# Editing an antibody Fv against a DUF3168 protein

The target is a DUF3168 domain-containing protein from Mobiluncus.

Target sequence: MFTLEPARETARNLNTIFTRTQTRAIATLDPTEVTPGVHANRVIALVTAPDYTFTGTSVFEAEWEIWLIAPGAQDIETAWETLETTLEVFRQTYQVTQVKSATYQPANGASFPALICSFETVHTTNQ

Starting Fv, numbered sequentially along each chain: VH: EVQLVQSGAEVKKPGSSVKVSCKASGGTFLLSSISWVRQAPGQGLEWMGGIIIVLEIINYAQKFQGRVTITADESTSTAYMELSSLRSEDTAVYYCARNNQIGLSYLASWGQGTLVTVSS VL: NFMLTQPHSVSESPGKTVTISCTRSSGSITSRPLYWYQQRPGSAPTTVIYRYDKRASGVPDRFSGSIDSSSNSASLTISGLKTEDEADYYCQSYDVIRKSVVFGGGTKLTVL

Here is the predicted structure of the unmutated complex.
């Protein structure tokens, strides 16, 4: 099932990077993990399904918008500083083409400050 | 800001091995993706392989598979390329190069090169 | 796998314009980013154009990059040629299947 594997691989790679750089962040595909993660004082990198473009029989590009969601219950300046540390590691990982300020609104509960990061990756179907 | 400094020139006999070092300064070494590229006298650039350090991923060009070993040492911020079973056609300048992001597809910064001469 | 083909050499007079081609043998030229490097004698390569058409920092605006999908090629164009532009030029792309960097054969630019 190649449509989900790029997202799983991206989350695994991000978690390896966050762990080895001692960045207080966790990547997840599961939106229900956002609120518990930010309450544990971590940035959550929410990995969603990318847009796919097939460039060959066995090659495709994934276009990502990944949310970096800050820990809650802080003022805006503190939330921005928390996101900036994680964003610096993220920008060294991917060639980020755009960063947009956003507010993440879970189905229930408080909203959280966030950055939406855009970039591209390339994959093969036998990965 | 990012600088790559390579070990000095070497003269080797056929059948031996050479290990070239590439010390990185500036930036975060753990997040480096470092390629090795060689250039025989009067010839073009030839990619040999590369390492994505944080992910522990190493890719080798098919031509060099089995003869080349690429490693990295985080404690010294140094990448290494070792080429075994040297032949006279391995005489070349060997470059390391670093991407400006994770991955091996772009060579943003280059070391100064290391001349390896293989002669009997 | 694919190859990137460049002319072996080009020459032109100071003040004139030269174009160096880079043709991809299979798969689309647009499938992966393409880069141009300049290498002066005795020196390591440096980036001139990244991602098809973007000039690297410090590169004069007389250098430009373009693509032509119909001929499956990229081009490096240098206008207002100066003697310091005399160098070898390489295009480069990436083979996702082999997970390998691919260089063009290189083009020696002589400024007469």
């Amino acid at each position: 099932m190649f449509t989900l594997e790029p997202a799983r691989e991206t989350a695994r790679n991000l978690n390896t990077i966050f762990t080895r750089t001692q960045t207080r962040a966790i990547a997840t595909l599961d939106p229900t993990e956002v609120t518990p993660g930010v309450h544990a004082n971590r940035v959550i990198a929410l990995v969603t399904a990318p847009d796919y473009t097939f460039t060959g029989t066995s090659v495709f590009e994934a276009e990502w918008e990944i949310w970096l969601i800050a820990p809650g219950a802080q003022d805006i300046e503190t939330a921005w500083e928390t996101l900036e540390t994680t964003l610096e590691v993220f920008r060294q990982t991917y060639q980020v083409t755009q960063v947009k300020s956003a507010t993440y609104q879970p189905a229930n509960g408080a909203s959280f400050p966030a950055l939406i990061c855009s970039f591209e990756t390339v994959h093969t179907t036998n990965q | 800001e990012v600088q790559l400094v390579q070990s000095g020139a070497e003269v080797k006999k056929p059948g031996s091995s050479v290990k070239v070092s590439c010390k990185a300064s500036g930036g975060t070494f753990l997040l480096s993706s470092i390629s090795w590229v060689r250039q025989a006298p009067g010839q073009g650039l030839e990619w040999m392989g590369g390492i994505i350090i944080v992910l522990e991923i190493i890719n080798y060009a098919q031509k060099f598979q089995g003869r080349v070993t690429i490693t990295a040492d985080e404690s010294t911020s140094t990448a290494y390329m070792e080429l075994s079973s040297l032949r006279s056609e391995d005489t070349a300048v060997y470059y390391c190069a670093r991407n400006n992001q994770i991955g091996l597809s772009y060579l943003a910064s280059w070391g100064q090169g290391t001349l390896v001469t293989v002669s009997s | 796998n694919f190859m990137l083909t460049q002319p072996h050499s080009v020459s032109e007079s100071p003040g004139k314009t030269v174009t160096i081609s880079c043709t991809r043998s299979s798969g689309s030229i647009t499938s992966r980013p393409l880069y141009w490097y300049q290498q002066r004698p005795g020196s390591a390569p440096t980036t001139v154009i990244y991602r098809y058409d973007k000039r690297a920092s410090g590169v004069p605006d007389r250098f430009s990059g373009s693509i032509d999908s119909s001929s499956n090629s990229a081009s490096l164009t240098i206008s207002g040629l100066k003697t310091e532009d005399e160098a070898d030029y390489y295009c480069q792309s990436y083979d996702v299947i082999r997970k390998s960097v691919v260089f063009g054969g290189g083009t020696k630019l002589t400024v007469l």

All structures and binding effects described here are computed predictions that have not been tested by experiment.

## Step 1

Problem: How does VH Leu30→Trp/Ile102→Gln compare with its parent, the starting design?

Solution: It scores far below the parent and is dropped. In the parent, VH Leu30 in CDR-H1 rests against target Arg20, while VH Ile102 in CDR-H3 meets target Thr93 through packing and a backbone hydrogen bond. The variant cannot be placed reliably, so neither the bulky indole nor the polar amide can be singled out.

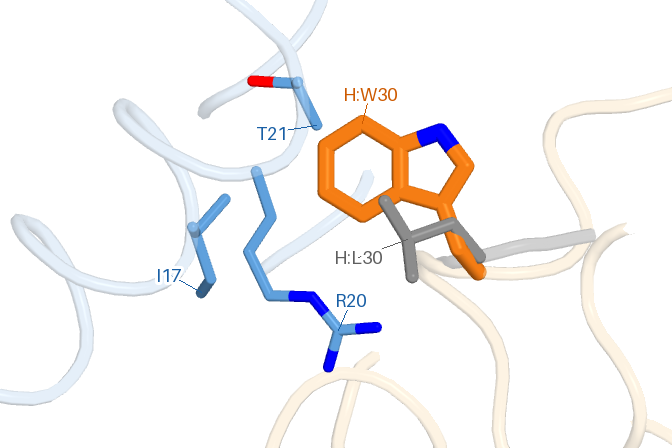
VH Leu30→Trp is overlaid on the parent's pose, with the old side chain gray, the new one orange, and target Ile17, Arg20 and Thr21 blue. Dashes in these pictures mark polar contacts in a single prediction; the text counts only contacts that most of the models share.

## Step 2

Problem: What does VH Ile102→Ser/VL Arg51→Thr do?

Solution: The score is about level, and the parent stays. The pose shifts, and VH Ser102 touches target Gln95 instead of holding Thr93. VH Thr28 loses its hydrogen bond to target Gln92, and VH Gln101 leaves target Tyr94. In CDR-L2, VL Thr51 gives up a marginal contact with target Glu120. The contacts do not explain why these losses cost so little.

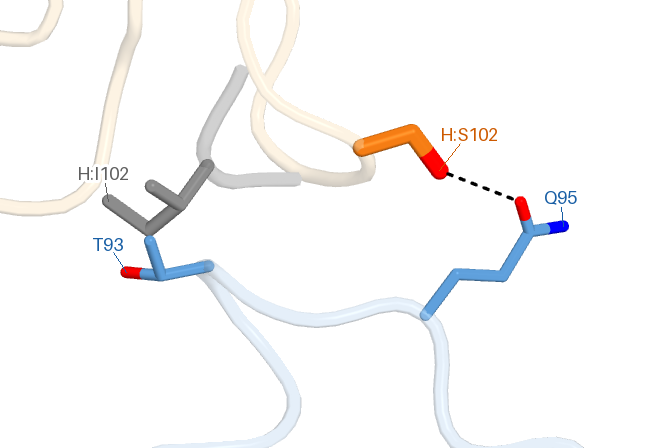
VH Ile102→Ser appears with target Thr93 and Gln95, the parent overlaid on the new pose.

## Step 3

Problem: How does VH Leu30→Ile fare?

Solution: Predicted affinity is essentially unchanged, and the edit is not kept. Both isomers lie against target Arg20, suggesting that either shape can cover the hydrocarbon part of its side chain.

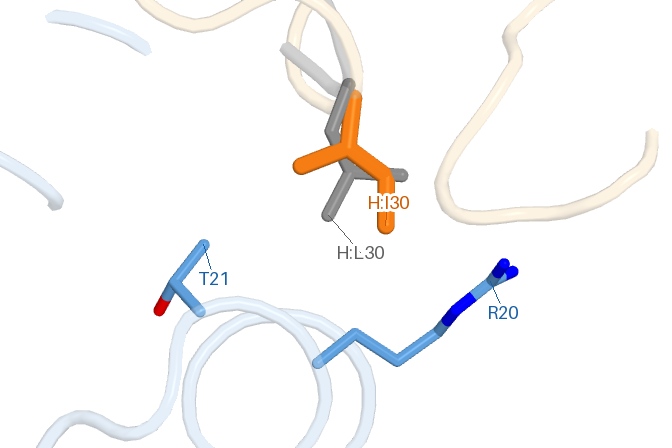
VH Leu30→Ile is shown beside target Arg20 and Thr21.

## Step 4

Problem: What follows from VH Gln101→Tyr/Ser105→Asp, both in CDR-H3?

Solution: Predicted affinity rises, and this variant becomes the parent. VH Tyr101 still packs against target Tyr94 and Gln95, although glutamine's hydrogen bond to the Gln95 backbone is gone. VH residue 105 makes no lasting target contact in either form. A broad ring may suit this loop, or aspartate may act indirectly, but the paired edits cannot be separated.

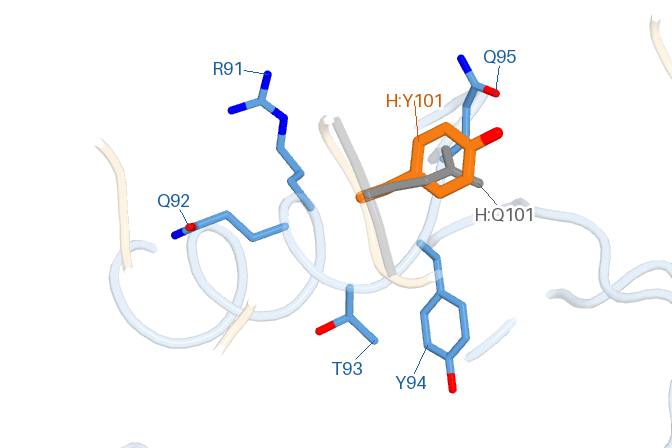
VH Gln101→Tyr is shown with target Arg91 through Gln95.

## Step 5

Problem: What is the effect of VH Asn99→Asp?

Solution: The predicted effect is positive, and the edit is carried forward. Neither side chain engages the target consistently, but further along CDR-H3, VH Tyr101 gains packing with target Thr93 and VH Ile102 with target Tyr94. Exchanging an amide for a carboxylate may settle the loop into a closer fit.

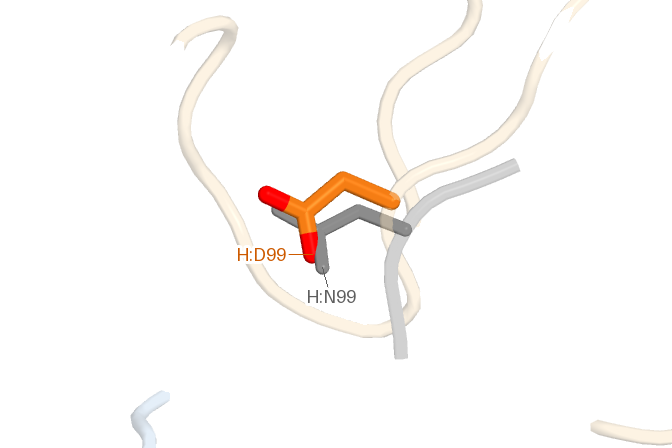
VH Asn99→Asp is shown with no target residue near enough to draw.

## Step 6

Problem: Where does VH Val54→Tyr/Tyr101→His stand against the parent?

Solution: It is strongly disfavored by the calculation and is discarded. In the parent's CDR-H2, VH Val54 nestles against target Ile17 and Arg20, and its backbone hydrogen-bonds to Arg20. VH Tyr101 covers target Thr93, Tyr94 and Gln95. Tyrosine might crowd the target helix, or histidine might cover the loop less well, but without a dependable pose both remain guesses.

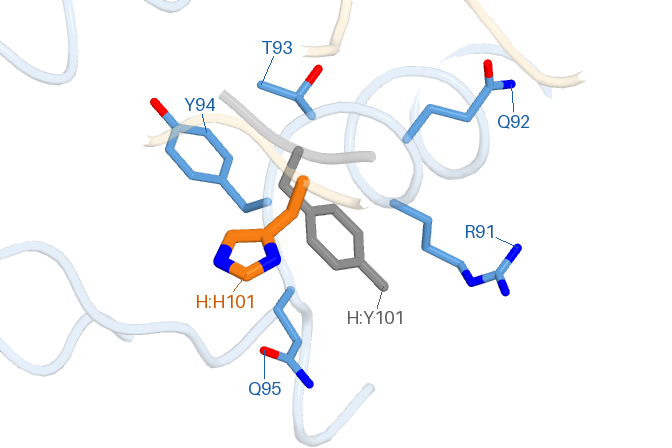
VH Tyr101→His is overlaid on the parent's pose beside target Arg91 through Gln95.

## Step 7

Problem: What does VH Leu30→Ile do in the current parent?

Solution: The predicted effect is again neutral, so leucine stays. VH Ile30 keeps the contact with target Arg20. Elsewhere, VH Ile102 loses its packing against target Tyr94, which suggests that this contact alone does not account for the gain in step 5.

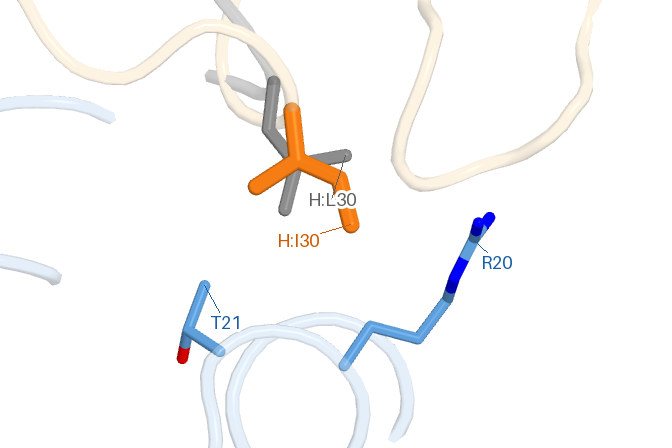
Target Arg20 and Thr21 are drawn with VH Leu30→Ile.

## Step 8

Problem: How does the charge reversal VL Arg32→Glu in CDR-L1 fare?

Solution: It scores about the same as the parent, which is retained. VL Arg32 forms a salt bridge with target Glu61 and leans on target Val122, whereas glutamate only grazes target Val59 and Val122. Meanwhile, VL Val96 gains packing with target His123. That gain may offset the losses, or the salt bridge may contribute little.

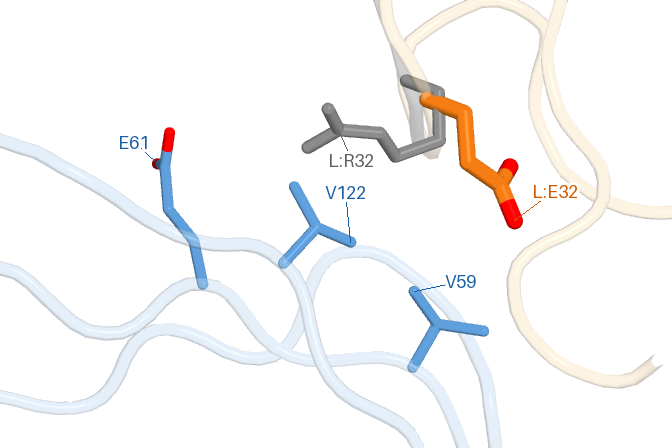
VL Arg32→Glu is shown with target Val59, Glu61 and Val122.

## Step 9

Problem: What happens with the framework edit VL Tyr50→Ile?

Solution: Predicted affinity falls, so tyrosine stays. VL Tyr50 hydrogen-bonds to target Gln95, while the shorter, nonpolar isoleucine makes no persistent target contact. Losing that bond is the likely cost, a reminder that framework residues can belong to the interface.

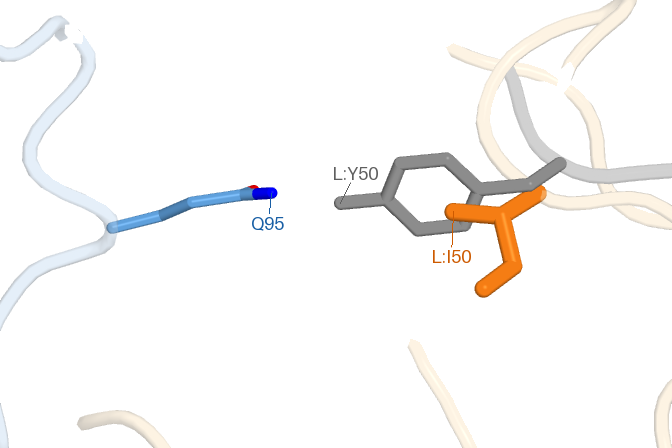
VL Tyr50→Ile is shown beside target Gln95.

## Step 10

Problem: How does VH Leu55→Lys/VL Tyr50→Phe compare?

Solution: The pair is far inferior by the score and is set aside. In the parent, VH Leu55 in CDR-H2 lies against target Asn13 and Thr16, and VL Tyr50 bonds to target Gln95. Lysine brings charge to a packing position, and phenylalanine lacks the hydroxyl needed for that bond. Either could hurt, but the variant's placement is too uncertain to tell.

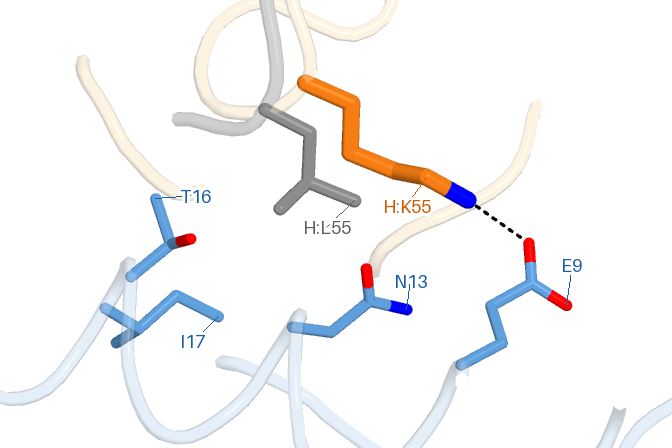
VH Leu55→Lys is shown with target Glu9, Asn13, Thr16 and Ile17.

## Step 11

Problem: What is the outcome of VL Pro33→Leu/Ile97→Leu?

Solution: The variant scores below the parent and is not kept. In CDR-L1, VL Leu33 loses proline's faint contact with target Glu61. In CDR-L3, VL Leu97 packs against target Val59, where isoleucine only brushes target Ser58, Val59 and Thr124. These contacts do not explain the decline, and either edit could be responsible.

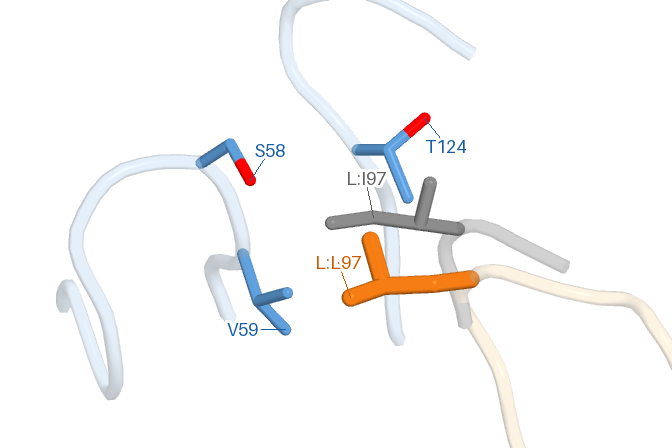
VL Ile97→Leu appears with target Ser58, Val59 and Thr124.

## Step 12

Problem: What does VH Leu31→Phe in CDR-H1 do?

Solution: Predicted affinity falls sharply, and leucine remains. VH Leu31 fits against target Thr21 and Gln92. Phenylalanine keeps those partners and also reaches target Thr93, but VH Thr28 loses its hydrogen bond to target Gln92. That bond also disappears in step 2 without an overall penalty, so a poor fit of the larger, rigid ring may matter more than the bond itself.

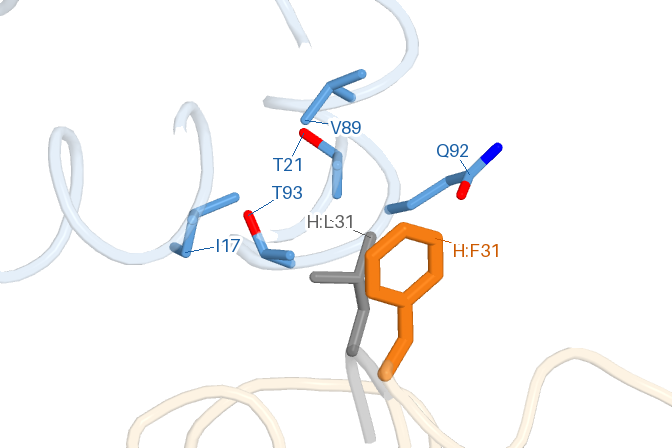
VH Leu31→Phe is shown among target Ile17, Thr21, Val89, Gln92 and Thr93.

## Step 13

Problem: How does VL Pro33→His fare?

Solution: It is favored by the calculation and becomes the parent. Like proline, histidine only skims target Glu61, and the gains lie elsewhere. VL Thr30 now hydrogen-bonds to the backbone of target Thr55, and VL Ser31 trades packing against Thr55 for a backbone-to-backbone bond. VL Arg51 also gains a hydrogen bond to target Gln95.

Histidine may let CDR-L1 align with the target strand. Removing proline may not suffice, since the variant with leucine here loses in step 11, although it carries a second edit.

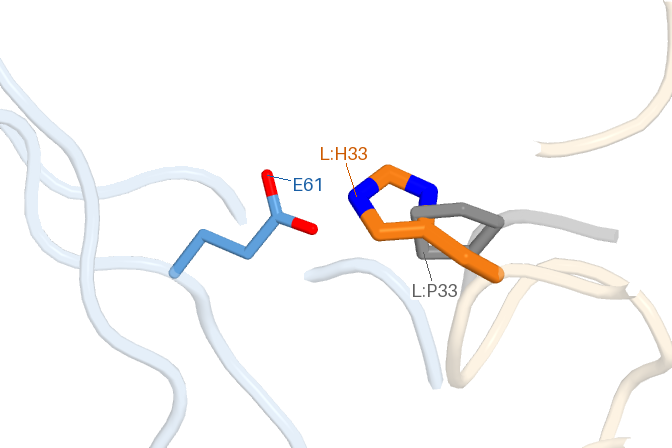
VL Pro33→His is shown beside target Glu61.

## Step 14

Problem: What follows from VH Glu56→Arg/VL Ile97→Val?

Solution: The predicted effect is negative, and the parent stands. VH Glu56 in CDR-H2 forms a salt bridge with target Arg20. Arginine still touches that residue but puts like charges close together. VL Val97 keeps glancing contacts with target Ser58 and Thr124 and loses the one with Asn126. Repulsion is the more plausible cause, though neither edit is tested alone.

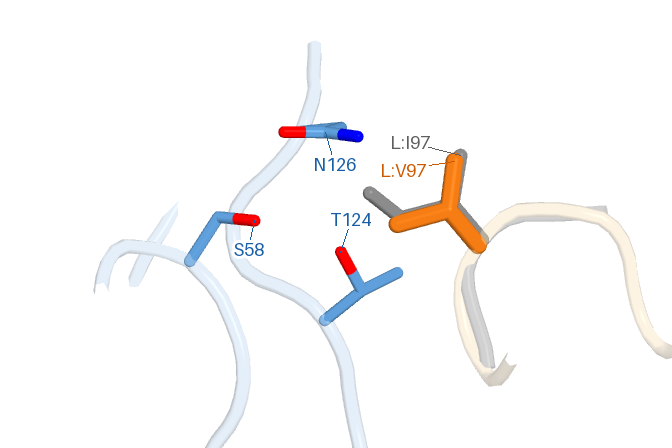
VL Ile97→Val is shown with target Ser58, Thr124 and Asn126.

## The resulting design

The best design comes from step 13 and carries VH Asn99→Asp/Gln101→Tyr/Ser105→Asp and VL Pro33→His. It scores far above the start, and its interface is predicted with confidence.

Final sequence: VH: EVQLVQSGAEVKKPGSSVKVSCKASGGTFLLSSISWVRQAPGQGLEWMGGIIIVLEIINYAQKFQGRVTITADESTSTAYMELSSLRSEDTAVYYCARDNYIGLDYLASWGQGTLVTVSS VL: NFMLTQPHSVSESPGKTVTISCTRSSGSITSRHLYWYQQRPGSAPTTVIYRYDKRASGVPDRFSGSIDSSSNSASLTISGLKTEDEADYYCQSYDVIRKSVVFGGGTKLTVL

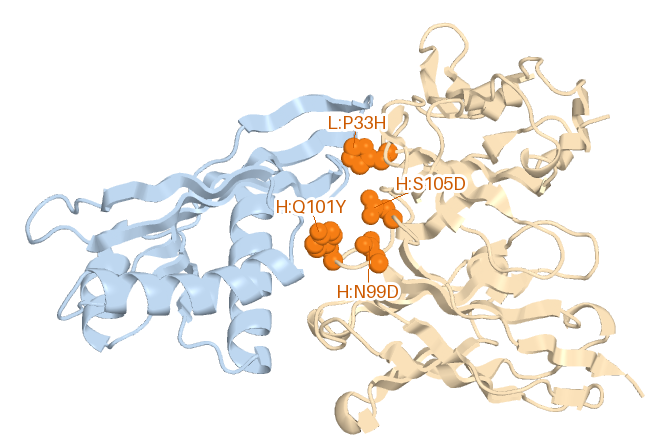
The final complex shows the target in pale blue and the binder in pale orange, with side chains that differ from the start as orange spheres.

## What this target wants from a binder

Along the target helix from Asn13 to Thr21, the predictions favor medium-sized aliphatic side chains: leucine or isoleucine at VH 30, with VH Leu31, Val54 and Leu55. Target Arg20 pairs with the acidic VH Glu56 and Glu74.

At target Thr93 to Gln95, the favored design packs with VH Tyr101 and Ile102 and offers Gln95 hydrogen bonds from VL Tyr50 and Arg51. VL Tyr50 has the clearest individual support, whereas VH Ile102 and VL Arg51 are jointly replaceable in the starting design.

On the target strands, VL Thr30 and Ser31 bond to Thr55, and the small, nonpolar VL Val96 covers Val59, Val122 and His123. The VL Arg32 salt bridge appears dispensable. The predictions also favor VH Asp99 and VL His33, probably for how they position their loops.

The clearest edit to avoid is phenylalanine at VH 31, followed by isoleucine at VL 50. Paired edits also argue, less directly, against large aromatics at VH 30 or 54 and positive charges at VH 55 or 56.